Our target is a 4'-phosphopantetheinyl transferase domain-containing protein from Aurantimicrobium, or possibly one domain of it: MSESFVLLWGAISLSEQESDELYPLLTPSERARAASLGHVLSQRYLSGRYLARKLGGDILGQAWTSVIPVAQCSECGMDHGAITLKGTDVHISLSSSGSAVVAAGIRGQHIGVDIEQGNLGDSREVAGKAGTQTVTLGSWCEYEAVVKAMGVGNTVSIDELDPTVISSQYTVHKATQHERFVLAVAVSR

Our starting design is a minibinder of 65 residues: MKVEFSVDVLPDLVIEGGLLALIDYGKREVRIYGADDESAKALREAFPDWAVEVLSDRNYLFREQ

The two are predicted to dock like this:
């Protein structure tokens, strides 16, 4: 099975030129969201919306200025909604950590991406339904990517995911180390 | 020697230079935006067995052969 998703890696904040290119294209919803955030968080949000447009344009083979990202889940707050591109079958997942923002996209399938500052083997204690357990940062990153691809947000604990069911429904790409970041991607089968 | 496509090479350059890197796993291509000649040279050294194409000013395509 060939891997068909596309990933775009960029900076947490926009350059002046990028801002000038993006601002005229923002939807009323995006403008309201950016205005509701402090400067740092607003730049992170807008960088993600810029990447979603650039990535979407590439996947669709059309001008990125014509791409309209739409968030799917507003109930979970700012960070959990999957993005679709209006009028298309393109799904995009965004994640940010430290100085980096990543967008991952695919046609006709669900996708999740997670990026975390740290090292693959770092120990992390997480709360689950059966109590606290220790996982590696790599495994945590893979879990977050899967949950995003499933679209369930914070409603599913790591110990509630059946590995057999997950592997039958998703391709979970092994987490990789990128300097000071760990990155994982999951794609529905 | 087989060179496996890996994102590990790209994050260092993206983070340091503020470069945008589009990685198409299906096509085995990496497109770099906003790279000057020195950044492009460093990327060629990171992907020595990949073909490189100049798409436009400061934009490069690296393709697995």
């Amino acid at each position: 099975m060939s891997e068909s998703f596309v990933l775009l890696w960029g900076a947490i904040s926009l350059s002046e030129q990028e801002s000038d290119e993006l601002y005229p294209l923002l939807t009323p919803s995006e403008r309201a969201r950016a205005a509701s955030l402090g400067h740092v968080l607003s730049q992170r949000y807008l960088s993600g919306r810029y990447l979603a447009r650039k990535l979407g344009g590439d996947i669709l083979g059309q001008a990125w200025t014509s791409v309209i990202p739409v968030a799917q889940c507003s109930e979970c707050g700012m960070d959990h909604g999957a993005i679709t591109l209006k009028g298309t079958d393109v799904h995009i997942s965004l994640s940010s950590s430290g100085s980096a923002v990543v967008a991952a996209g695919i046609r006709g399938q669900h996708i999740g991406v997670d990026i975390e500052q740290g090292n693959l083997g770092d120990s992390r204690e997480v709360a689950g339904k059966a109590g606290t357990q220790t996982v590696t940062l790599g495994s945590w990153c893979e879990y977050e990517a899967v949950v995003k691809a499933m679209g369930v947000g914070n409603t599913v604990s790591i110990d509630e995911l059946d590995p057999t069911v997950i592997s039958s429904q998703y391709t979970v790409h092994k987490a990789t180390q990128h300097e000071r970041f760990v990155l994982a991607v999951a794609v529905s089968r | 020697m087989k060179v496996e496509f890996s994102v590990d090479v790209l994050p260092d350059l993206v983070i340091e230079g503020g470069l945008l890197a589009l990685i198409d796993y299906g096509k085995r291509e990496v497109r770099i935006y906003g790279a000057d000649d020195e950044s492009a040279k460093a990327l060629r050294e990171a992907f020595p067995d990949w073909a490189v194409e100049v798409l436009s000013d400061r934009n490069y395509l690296f393709r697995e052969q």

The site centres on a target strand running through F5, L7 and W9. The binder's first strand pairs with it, backbone to backbone, through A21, I23, Y25 and G26. Beside this pairing, the binder's first helix lies against the target's W9, H178, E179 and F181. Elsewhere, binder side chains reach a target helix that carries K54, L55 and D58.

All the structures and outcomes here come from computation, and none has been measured in an experiment. Each round makes substitutions in the best design so far and is judged against it.

We begin with F5→H/V7→S/D8→N/L19→F. In the binder's first helix, F5 has no steady contact, V7 rests on the target's H178, and both V7 and D8 hydrogen-bond to that histidine. The loop residue L19 only grazes the target's W9.

Together they are predicted to improve binding, and we carry them forward. S7 keeps a backbone hydrogen bond to H178, N8 makes one to the target's E179, and the binder's I15 now meets the target's S99. H5 and F19 contribute little direct contact. Removing an acid near E179 may help, but no substitution can be credited individually.

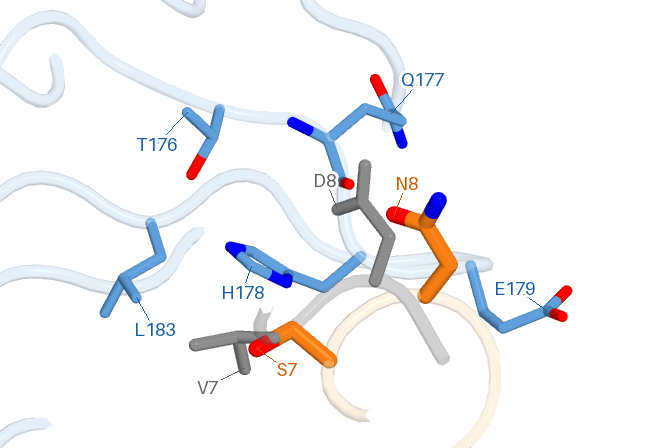
D8→N and V7→S near the target's H178 and E179, with old side chains in gray, new ones in orange and target residues in blue. Dashes in these pictures mark polar contacts in a single prediction; only those that persist from model to model count as bonds in the text.

Round two is L22→E. This leucine, on the binder's pairing strand, sits against the target's V6, L8, L55 and D58.

The modelled interaction gets much weaker, with no reliable placement of the binder. In this design, putting a charge among hydrophobic side chains and beside an aspartate is plausibly costly. We keep the round-one design.

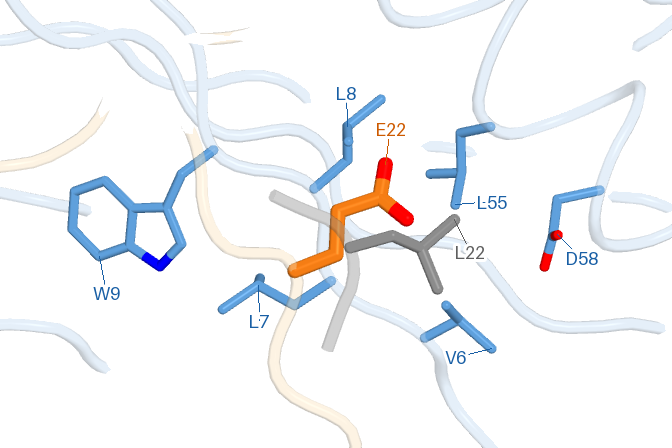
L22→E laid onto the earlier pose, among the target's V6, L8, L55 and D58.

Next comes R31→E, on the binder's second strand, where the arginine forms a salt bridge with the target's D58.

This is predicted to impair binding severely, and no convincing complex emerges. The likely reason is that an attraction has become a repulsion between acids. R31 stays.

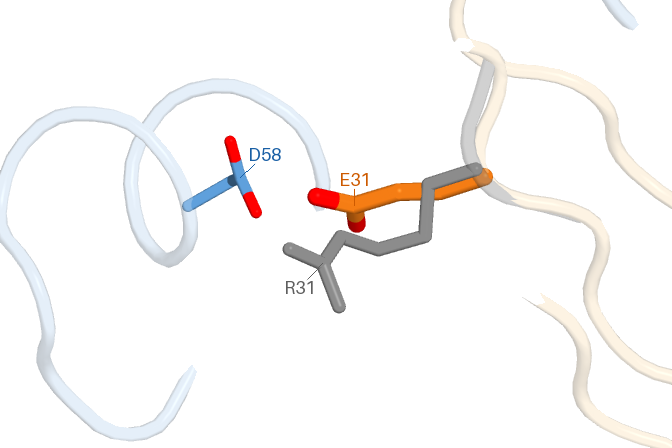
R31→E laid onto the earlier pose, beside the target's D58.

Round four is P11→A/L22→E/V52→F. The binder's P11, in the first helix, touches the target's W9, H178 and F181. L22 lies against the target's V6, L8, L55 and D58, and V52, in the third strand, has no lasting contact.

The modelled interaction gets stronger, and this becomes the best design so far. A11 retains W9 and F181, the binder's S7 gains a hydrogen bond to W9, and N8 trades its bond to E179 for one to H178. F52 stays off the interface. E22 reaches the same residues the leucine did, despite the nearby charge of D58.

So a substitution that is very damaging alone is accommodated in company. Perhaps replacing proline lets the helix settle differently, but we cannot separate that from V52→F.

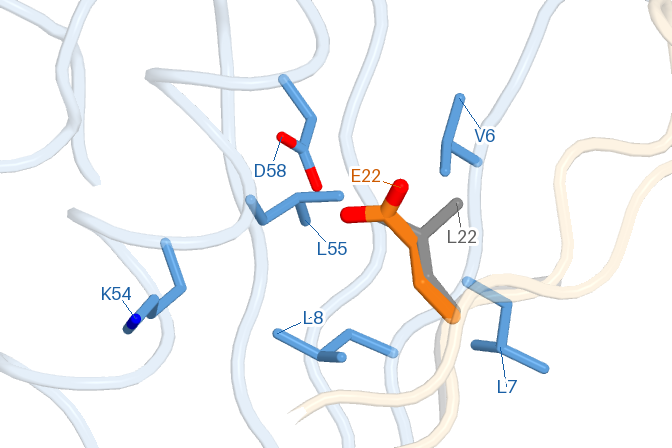
L22→E with the target's V6, L8, K54, L55 and D58.

Round five tries S6→A, at a position in the binder's first helix that has no steady contact with the target.

The change is predicted to improve binding, so we keep it. A6 makes no steady contact either, but the binder's S7 gains a hydrogen bond to the target's H178, and D12 a backbone hydrogen bond to E179. Alanine favors helices more than serine does, so it may steady the residues that do the touching.

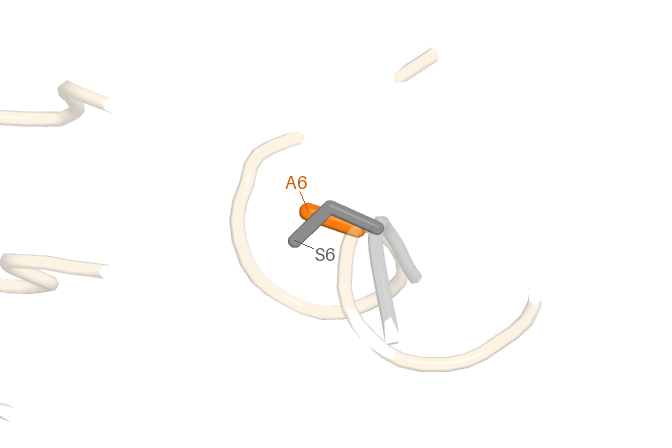
S6→A, with no target residue close enough to be drawn.

Round six is E22→M. The binder's glutamate lies against the target's V6, L8 and L55, and close to the like-charged D58.

Predicted binding is essentially unchanged, and E22 stays. Methionine removes the repulsion and touches the target's L8, K54, L55 and D58, while the binder's helix loses some contact with H178, E179 and F181. Gains and losses may cancel, and the acid appears dispensable.

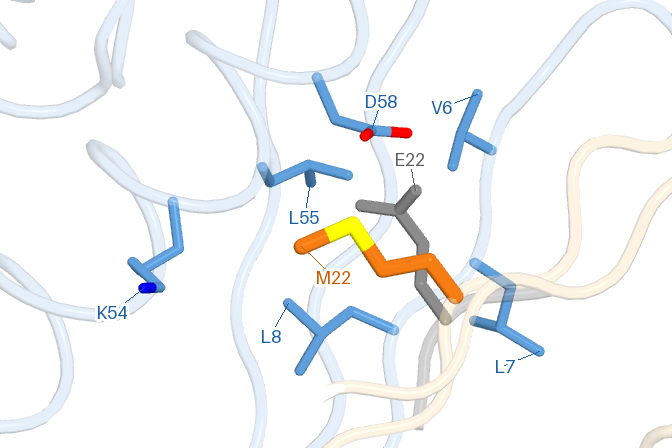
E22→M among the target's V6, L8, K54, L55 and D58.

Now consider H5→F/A11→P/P48→K/D57→E. Of these binder residues, only A11 steadily touches the target, at W9 and F181. H5 is in the first helix, and P48 and D57 are in loops.

The set is predicted to impair binding greatly, leaving no dependable pose, and is dropped. Proline back in the helix is a suspect, though earlier designs docked with it, and the other substitutions could matter too.

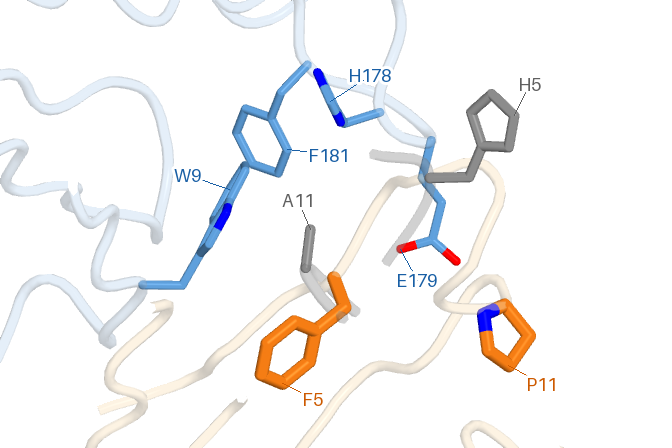
A11→P and H5→F laid onto the earlier pose, near the target's W9, H178 and F181.

Round eight brings A11→R/A21→V/E22→T. The binder's A11 rests on the target's W9 and F181, A21 pairs with the backbone of W9, and E22 covers the patch around L8 and L55.

Here the modelled interaction gets far weaker, and the binder cannot be placed with confidence. Larger side chains at 11 and 21 may crowd W9, and threonine may be too short at 22, but these effects cannot be told apart. We keep none of them.

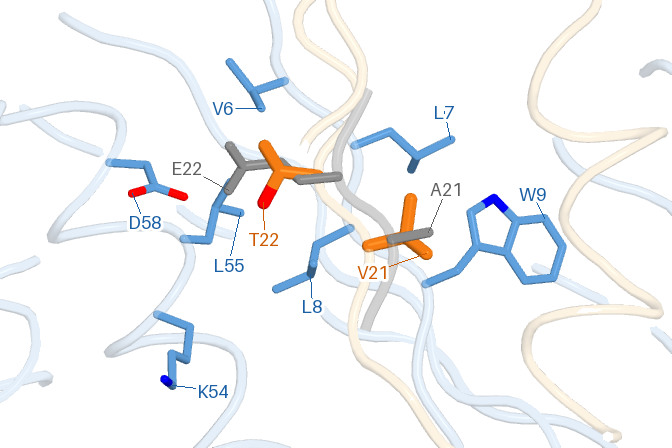
E22→T and A21→V laid onto the earlier pose, by the target's L8, W9, L55 and D58.

Round nine is A21→L alone, at the binder residue whose backbone hydrogen-bonds to the target's W9.

Leucine is predicted to impair binding, so alanine stays. The backbone bond survives, and the new side chain even touches W9. Extra contact need not help: the binder's helix already leans on this tryptophan, and leucine may compete for the space.

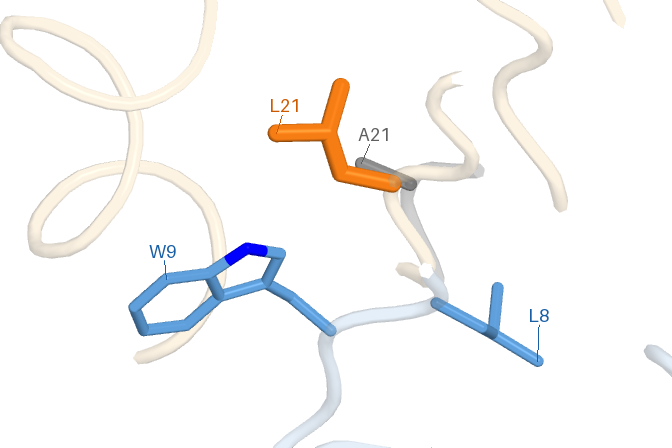
A21→L beside the target's L8 and W9.

Then comes Y33→H, on the binder's second strand. The tyrosine lies against the target's D58 and hydrogen-bonds to it.

The modelled interaction holds about level, and we retain Y33. Histidine keeps the hydrogen bond without the packing, which suggests that a polar partner for D58 is enough here.

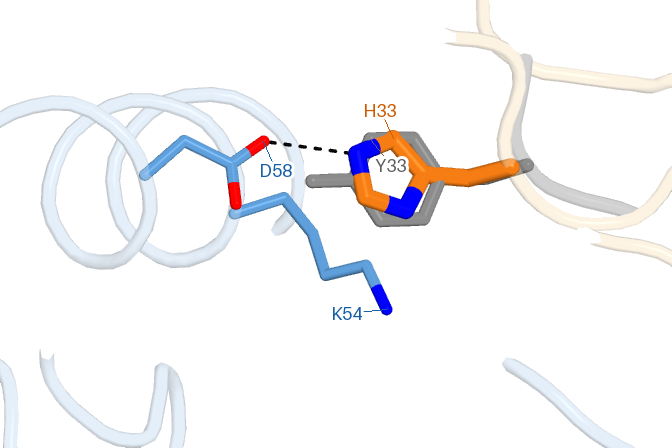
Y33→H near the target's K54 and D58.

Round eleven combines G18→V/E22→G/I23→V. The binder's loop residue G18 brushes the target's E18, E22 covers the patch around L8 and L55, and I23 pairs with the backbone of L7.

The modelled interaction gets weaker, and we set the variant aside. V23 keeps the pairing, but V18 only skims the target's S15, and G22 hardly reaches L7 and L8. The binder also loses hydrogen bonds to H178, E179 and D58. Glycine leaves the patch less covered and is a poor strand former, so it may explain part of the loss.

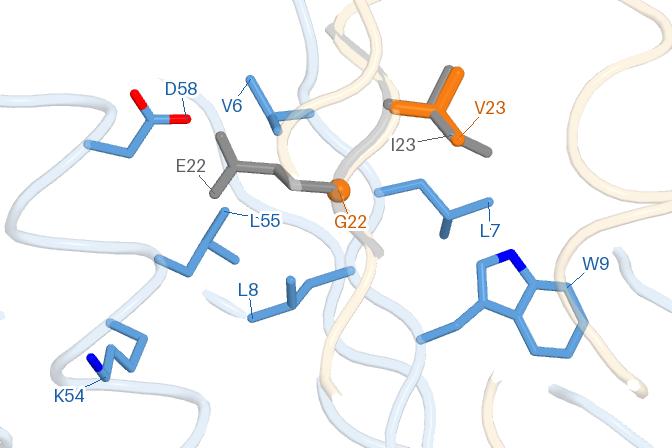
E22→G and I23→V facing the target's V6, L7, L8, W9 and L55.

In round twelve we have V14→T/A21→F/Y25→L. The binder's V14, in the first helix, touches the target's W9 and G10. A21 pairs with W9, and the loop residue Y25 lies on the target's E3 and F5.

These are predicted to impair binding sharply, with no trustworthy complex, and are not kept. Bulk at 21 fits what we saw with leucine, although a more polar residue at 14 or losing the ring at 25 could contribute.

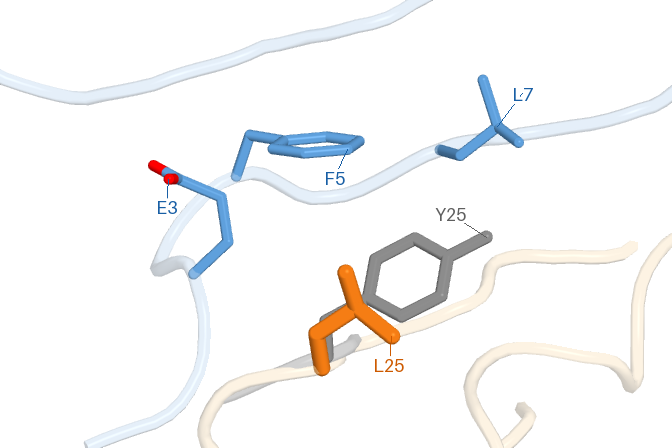
Y25→L laid onto the earlier pose, next to the target's E3, F5 and L7.

Round thirteen, N8→D, restores the starting residue where the binder's asparagine hydrogen-bonds to the target's H178.

Predicted binding barely moves, and N8 remains. Aspartate also bonds to H178, while neighbouring helix contacts with H178, E179 and F181 slip and the binder's Y25 gains a backbone bond to the target's F5. Either residue seems to serve, which cautions against crediting round one to the removal of this charge.

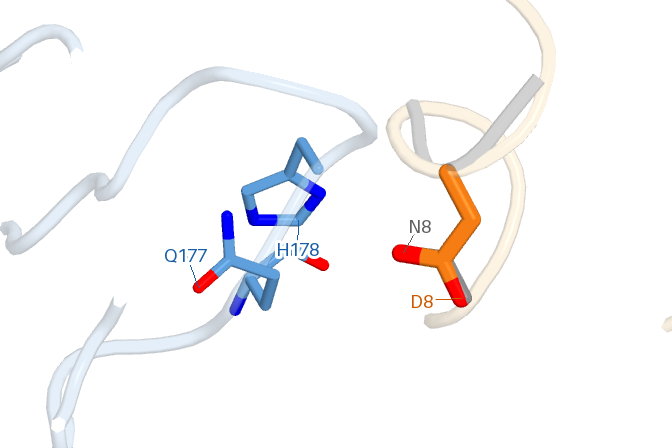
N8→D beside the target's Q177 and H178.

Round fourteen is S7→L/A21→Y/I23→V/Y25→M. The binder's S7 touches the target's W9 and hydrogen-bonds to H178. A21 and I23 pair with the target's W9 and L7, and Y25 rests on its E3 and F5.

The modelled interaction gets much weaker, with no credible docking, and we discard the set. Leucine cannot make serine's side-chain hydrogen bond, and tyrosine may crowd W9, but the cause is not isolated.

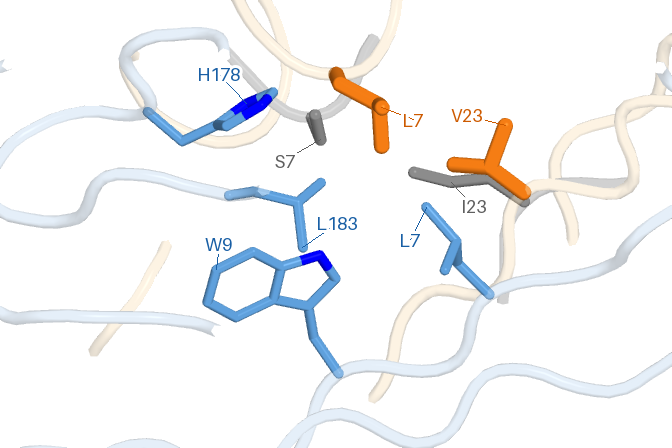
S7→L and I23→V with the target's L7, W9, H178 and L183.

Next is I23→M, in the binder's pairing strand, where isoleucine's backbone bonds to the target's L7.

This single substitution is predicted to impair binding greatly, so I23 stays. Methionine keeps the backbone bond and adds contact with L7 and W9, yet the binder's S7 loses its bond to H178, and G26 its pairing with the target's E3. A long, flexible side chain may disturb the fit that a branched, strand-favoring one supports.

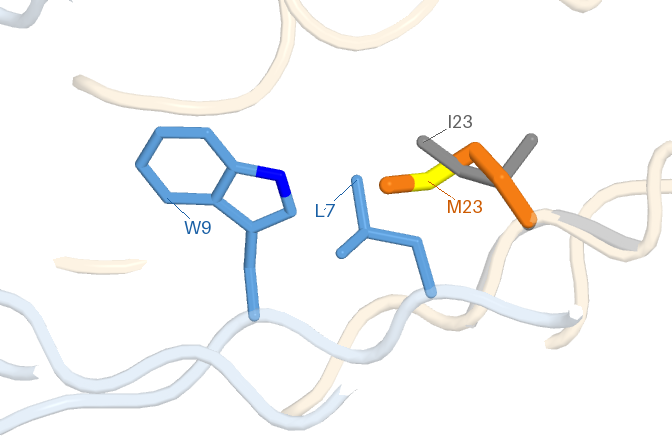
I23→M against the target's L7 and W9.

Round sixteen tries E22→D. The binder's glutamate spans the target's V6, L8, L55 and D58.

With aspartate, the modelled interaction gets weaker, and we keep E22. The shorter residue still touches V6 and L8 and remains near the charge of D58, but no longer reaches L55. The binder's helix also loses contacts with the target's S99, E179 and F181. Since methionine matched glutamate in this design, reach probably matters.

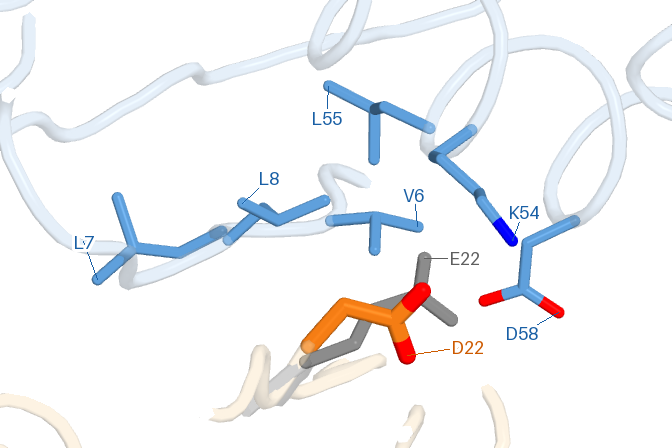
E22→D among the target's V6, L8, L55 and D58.

Round seventeen is F19→E/A21→N/E22→V/R28→N. The binder's F19 lightly touches the target's W9 and G10, A21 pairs with W9, and E22 spans the patch around L8 and L55. R28, in the second strand, has no regular contact.

The combination is predicted to impair binding heavily, yields no reliable pose, and is dropped. It both enlarges 21 and shortens 22, echoing earlier losses, though the other substitutions may share responsibility.

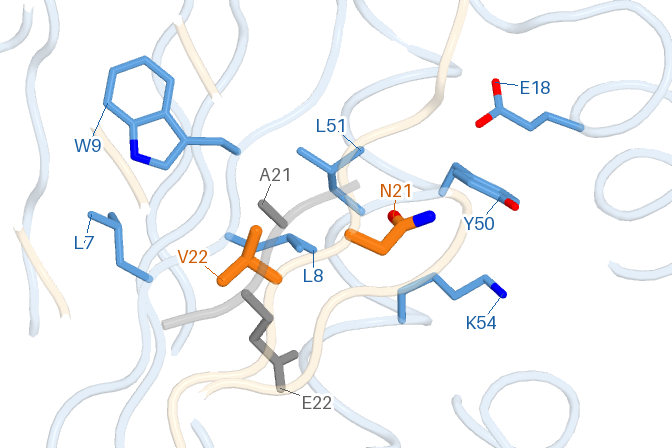
E22→V and A21→N laid onto the earlier pose, near the target's L8, W9, L51 and K54.

Round eighteen is E4→T, early in the binder's first helix, where glutamate has no steady contact.

The modelled interaction stays much the same, and E4 is retained. Threonine does not engage the target either, consistent with a position outside the interface.

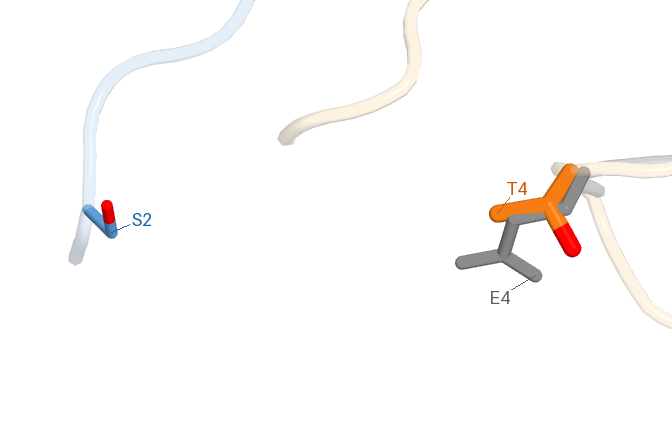
E4→T near the target's S2.

The best design overall is therefore the one from round five, carrying F5→H/S6→A/V7→S/D8→N/P11→A/L19→F/L22→E/V52→F. Its modelled interaction is far stronger than that of the start, and its interface is predicted with confidence.

Here is its sequence: MKVEHASNVLADLVIEGGFLAEIDYGKREVRIYGADDESAKALREAFPDWAFEVLSDRNYLFREQ

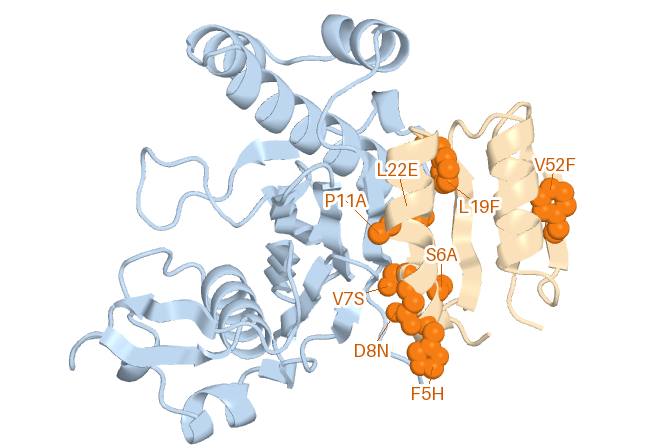
The whole final complex, with the target in pale blue, the binder in pale orange and side chains that differ from the start as orange spheres.

So what does this target want? The predictions favor a binder strand that pairs with the target's W9, L7 and E3 through positions 21, 23 and 26, with alanine at 21, isoleucine at 23 and Y25 resting on the target's F5. At 22 they favor enough length to reach the target's L55, as glutamate and methionine do, although glutamate's fit depends on the rest of the design. For the target's D58, they favor arginine at binder position 31 and a hydrogen-bonding residue, tyrosine or histidine, at 33.

In the binder's helix, they favor alanine at 6 for likely support, and asparagine or aspartate at 8 to meet the target's H178. The best design also has S7 bonding to H178, D12 forming a salt bridge with the target's R180, and A11, V14 and I15 covering the surface around W9 and F181, though none of these is tested alone.

The predictions argue against an acid at 31, bulk at 21, methionine at 23 and short side chains at 22. Around the target's W9 especially, they favor preserving the fit of strand and helix over adding contact.